Student: A loop phenylalanine stands out in this site on FlbT, the flagellar biosynthesis repressor of Alphaproteobacteria.

The target is: MPLKLSLPRGEKLVVNGAVIKNDGPDVNLVFENQAHIMRQKDIMTLEEATSPGRRIYLAMQCAYMFTDRHAEHLSDFGSLLSEFREAAPSADPITKKIMQLAQDGDLYGALKECRKLIDYEQEILQHVQ

The starting minibinder is: MSRYERLQRRPLEALRAAAGGSGDADFIADPEEAYALIARVRPAIREFYRQMLRILREADRRR

Tutor: Every structure and change in binding here is computed, not measured. Each trial mutates the reference, meaning the best binder so far, and is compared with it.

Student: Take R3I+L12I, in helix 1. R3 grazes target Q129, and L12 rests against target E47.

Tutor: The score is about level, so the reference stays. I3 has no lasting partner and I12 only brushes E47, suggesting that the old contacts add little.

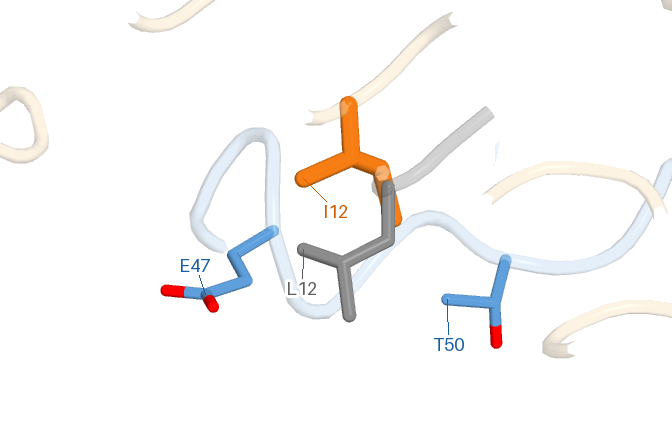
L12I near target E47 and T50, with the old side chain gray, the new orange and target residues blue. These views use one predicted model apiece and draw its polar contacts as dashes; the description keeps to bonds found in a majority of the models.

Student: What about S2T? That loop serine just reaches target Q129.

Tutor: It is superior by the score and becomes the reference. T2 settles against Q129, perhaps through its added methyl, and binder Y4 gains a hydrogen bond to the backbone of target T50.

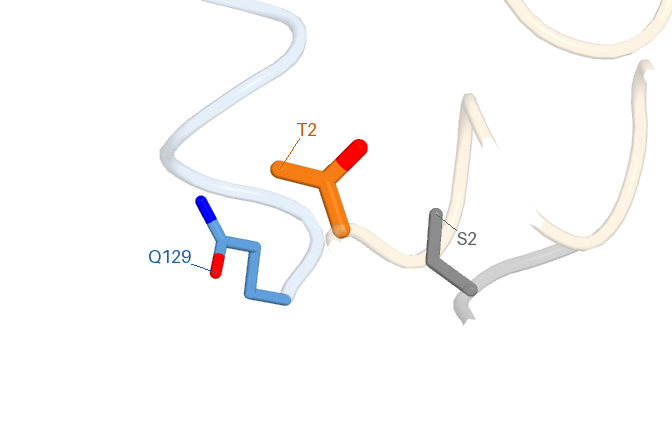
S2T beside target Q129, with the old binder overlaid on the new pose.

Student: And A36R, at a helix 2 position with no stable target partner?

Tutor: That is computed to be unfavorable. Arginine finds no partner either. Contacts shift elsewhere, but nothing local explains the loss.

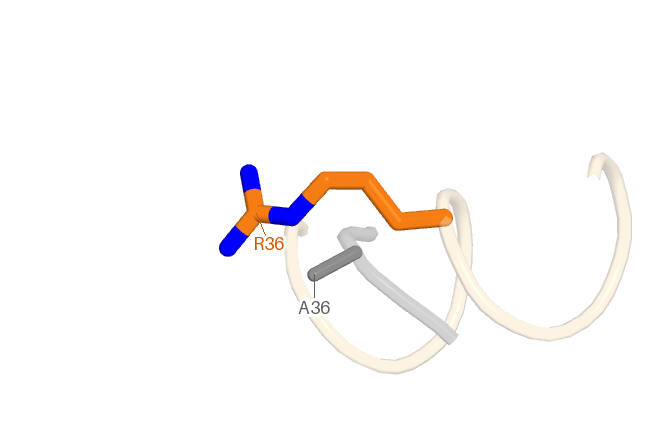
A36R, with no target residue close enough to draw.

Student: Loop residue F27 lies against target I43, T45 and L58. What does F27W do?

Tutor: It is inferior by the score. Tryptophan leaves I43 and adds target L46, Q61, C62 and F66. Its bulk may shift the binder, since binder Y4 loses its bond to target T50.

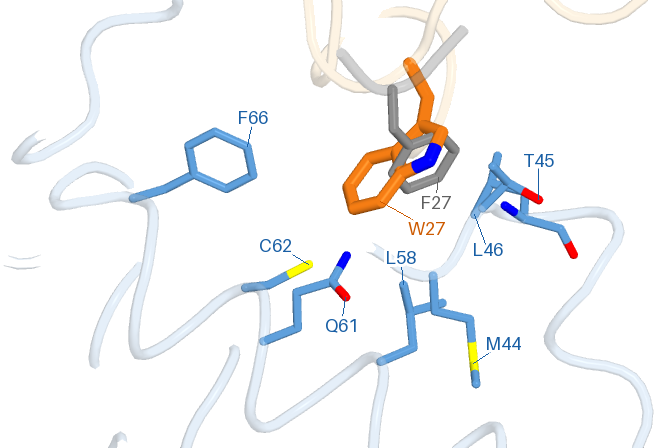
F27W among target T45, L46, L58, Q61, C62 and F66.

Student: How about A25I+F48Y? A25 in the loop skims target T45, and F48 in helix 2 meets target T50.

Tutor: The pair is computed to be unfavorable. I25 only grazes target L46, and Y48 holds no contact. Losing the ring's packing may matter, though neither mutation is tested alone.

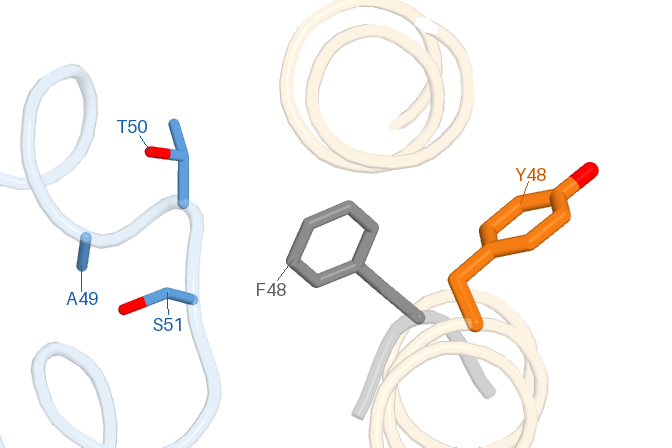
F48Y near target A49, T50 and S51.

Student: P11T+E32D changes a residue in each helix, neither in steady contact with the target. What follows?

Tutor: The result is computed to be favorable, and both are carried forward. D32 forms a salt bridge with target R69, despite the like charge of target D68 nearby. T11 brushes target A49 and T50, and binder Y4 hydrogen-bonds to target E121. The bridge could help, as could removing proline from a helix.

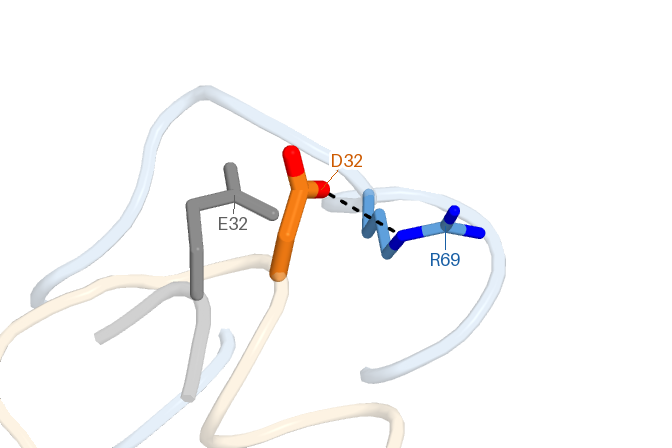
E32D beside target R69, with the old binder overlaid on the new pose.

Student: Consider I28F+D60Y. Loop residue I28 grazes target F66. D60, in helix 2, sits against target A88 and S90, hydrogen-bonding to the serine's backbone and side chain.

Tutor: By the score, it is far inferior. F28 spreads over target I43, Q61, M65 and F66, while Y60 touches S90 without the hydrogen bonds. Their loss plausibly hurts, though F28 may contribute.

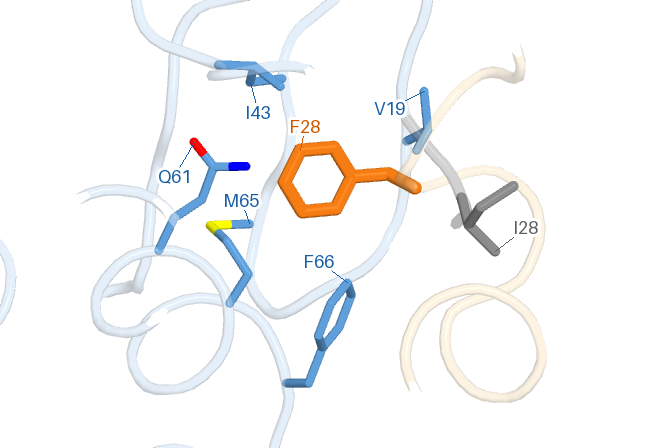
I28F among target V19, I43, Q61, M65 and F66.

Student: And L12I+L56F? L12 meets target E47, while L56 in helix 2 nestles among target P52, F84, E121, I124 and L125.

Tutor: This is computed to be unfavorable. I12 moves to target T50, and F56 keeps leucine's partners. Since L12I is tolerated in the earlier pair, crowding by the ring seems the likelier cause.

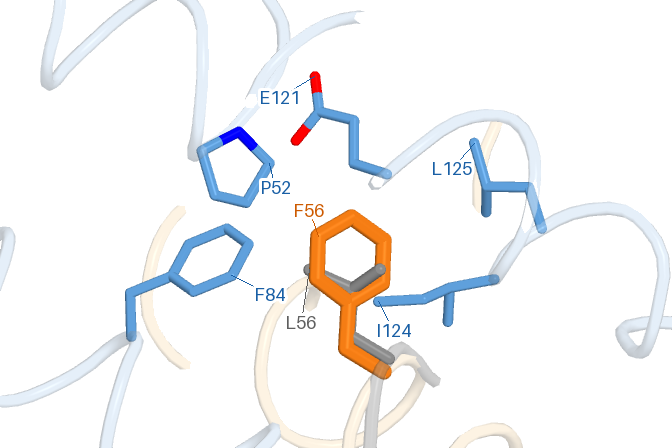
L56F among target P52, F84, E121, I124 and L125.

Student: In helix 2, L53 contacts target P52, E83 and A87, and A59 contacts target V128. How does L53M+A59S fare?

Tutor: It comes out inferior by the score. M53 keeps the same neighbors, but S59 only skims target I124 and V128. A small hydroxyl may suit that nonpolar patch poorly, or methionine's flexibility may cost something.

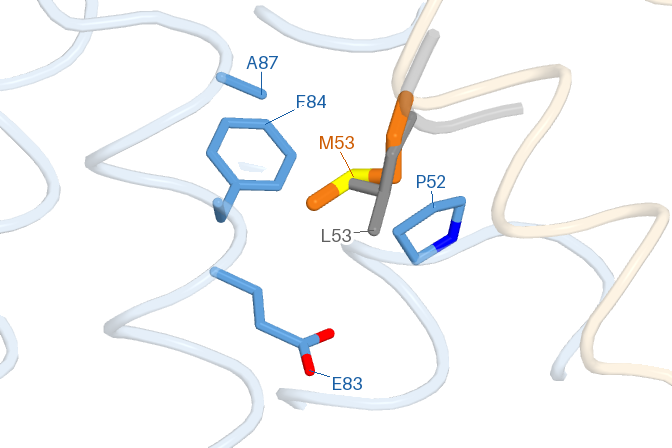
L53M near target P52, E83, F84 and A87.

Student: What of A59Q, at that same alanine against target V128?

Tutor: The score hardly moves, and alanine stays. Glutamine lies against target I124 and V128, probably using its methylene groups, so polarity itself seems tolerable here.

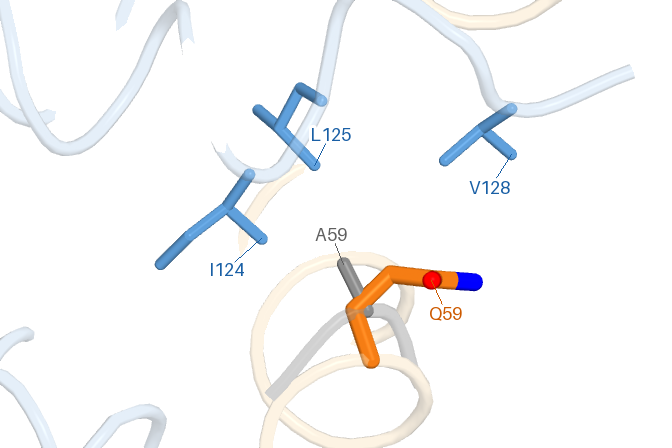
A59Q beside target I124, L125 and V128.

Student: L53V+L56I alters both leucines around target P52. L53 also meets target E83 and A87, and L56 the patch including target F84 and I124.

Tutor: It is computed to be neutral, so the leucines remain. V53 loses A87 and I56 loses I124, but their other partners hold. These aliphatic replacements apparently cover the patch well enough.

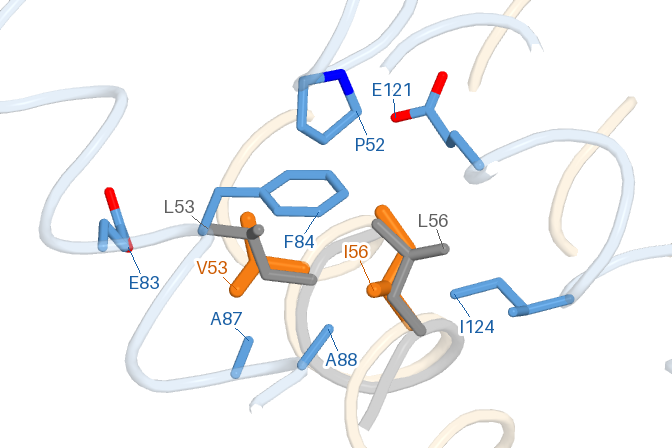
L53V+L56I near target P52, E83, F84, A87, E121 and I124.

Student: How about T11N+D60F? T11 brushes target A49 and T50, and D60 hydrogen-bonds to target S90.

Tutor: That is computed to be strongly unfavorable. N11 keeps the same light contacts, whereas F60 leaves S90 and lies against target A88, Y120 and I124. Nonpolar packing seems a poor substitute for aspartate's bonds, although T11N could share the blame.

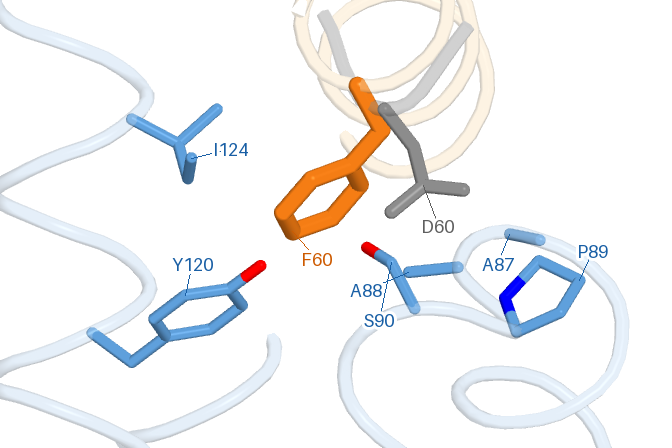
D60F near target A88, S90, Y120 and I124.

Student: And L15I+D26E? L15 in helix 1 rests on target L46, and loop residue D26 grazes target K12 and T45.

Tutor: The pair is superior by the score and enters the reference. I15 covers target L46 and E47, while E26 only brushes T45. Isoleucine's branching may fit better, but the credit cannot be assigned to either alone.

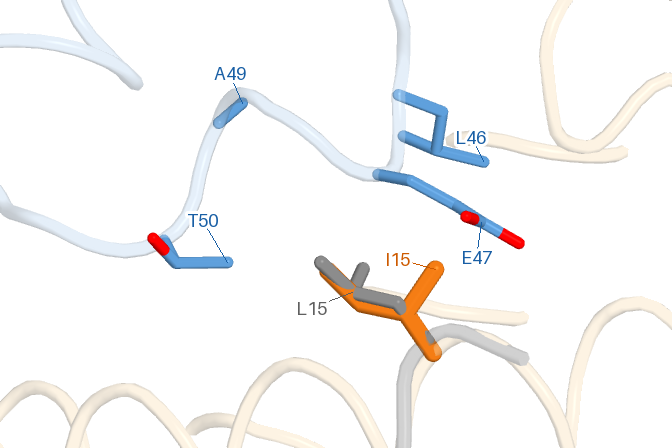
L15I near target L46, E47, A49 and T50.

Student: What about L12M+F27L? L12 meets target E47, and F27 now sits among target V14, V19, I43, M65 and F66.

Tutor: It is computed to be unfavorable. M12 keeps E47, but L27 retains only a faint touch on M65. Leucine is probably too small to span that hydrophobic patch.

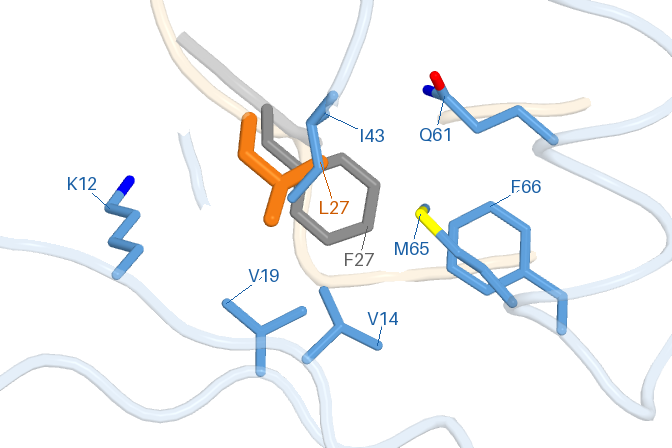
F27L near target V14, V19, I43, M65 and F66.

Student: Take D60R+R63N. D60 bonds to target S90, while terminal R63 touches target S90 and H127 and hydrogen-bonds to target Y120.

Tutor: By the score, this is inferior. R60 scarcely reaches S90, and N63 has no stable partner. Both lose hydrogen bonds, so either could be responsible.

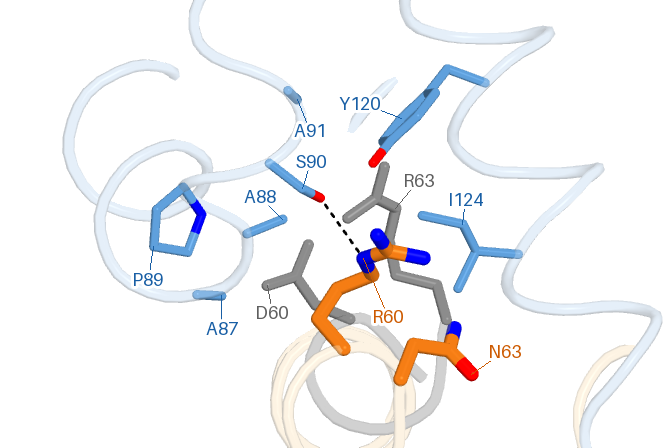
D60R+R63N near target A88, S90, Y120 and I124.

Student: I55, in helix 2, lightly touches target L125 and V128. What does I55V do?

Tutor: The score is essentially unchanged, and isoleucine stays. Valine makes the same glancing contacts, suggesting a peripheral position.

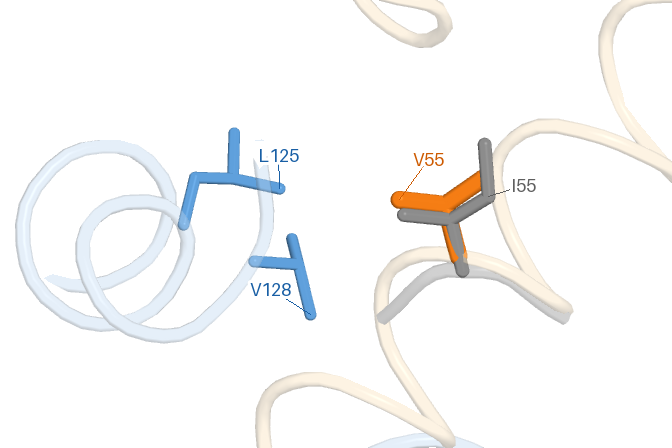
I55V beside target L125 and V128.

Student: And I55V+D60A, which also replaces the aspartate against target A88 and S90?

Tutor: That combination is computed to be unfavorable. V55 settles onto target L125 and V128, while A60 keeps only A88. Because I55V alone is neutral, the loss points to D60A, most likely through the missing bonds to S90.

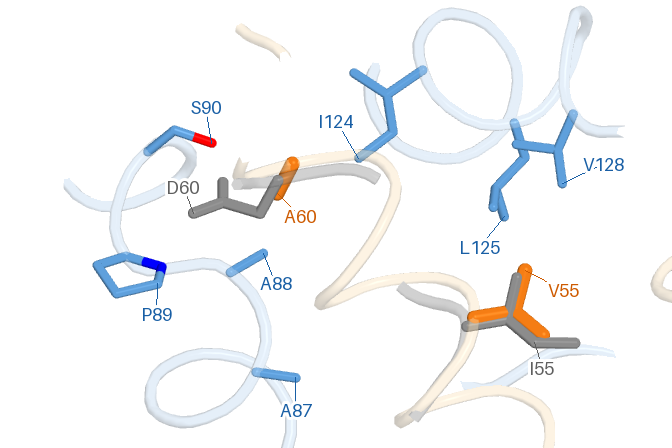
I55V+D60A near target A88, S90, L125 and V128.

Student: Which design is best overall?

Tutor: The one carrying S2T+P11T+L15I+D26E+E32D. It is far superior to the start by the score, and its interface is predicted with confidence.

Its sequence is: MTRYERLQRRTLEAIRAAAGGSGDAEFIADPDEAYALIARVRPAIREFYRQMLRILREADRRR

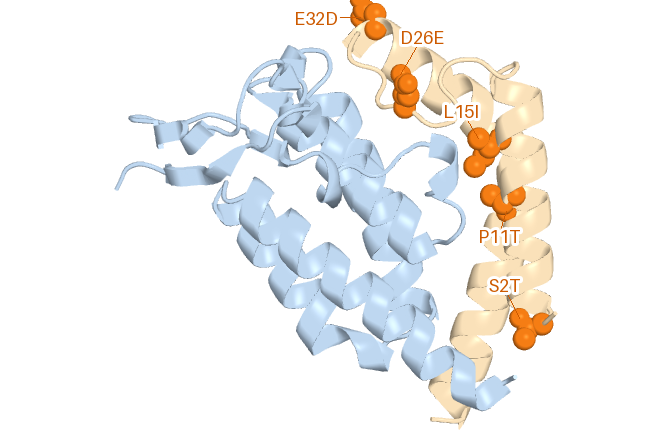
The final complex, with the target pale blue, the binder pale orange and side chains that differ from the start as orange spheres.

Student: So what does this target want from a binder?

Tutor: The predictions favor aspartate at binder position 60, hydrogen-bonded to target S90, and phenylalanine at 27, against the hydrophobic patch around target F66. They favor branched aliphatic side chains at 53 and 56, over target P52 and its neighbors, and threonine at 2, beside target Q129. Binder D32, bridging to target R69, is favored together with T11, and binder I15, on target L46 and E47, together with E26. Valine at 55 and glutamine at 59 are tolerated.

They disfavor replacing binder D60: every variant that does so falls behind, most steeply those with an aromatic ring there, though each carries another mutation. Tryptophan at 27 and arginine at 36 are also best avoided. With less certainty, because they come in pairs, so are leucine at 27, tyrosine at 48, phenylalanine at 56 and serine at 59.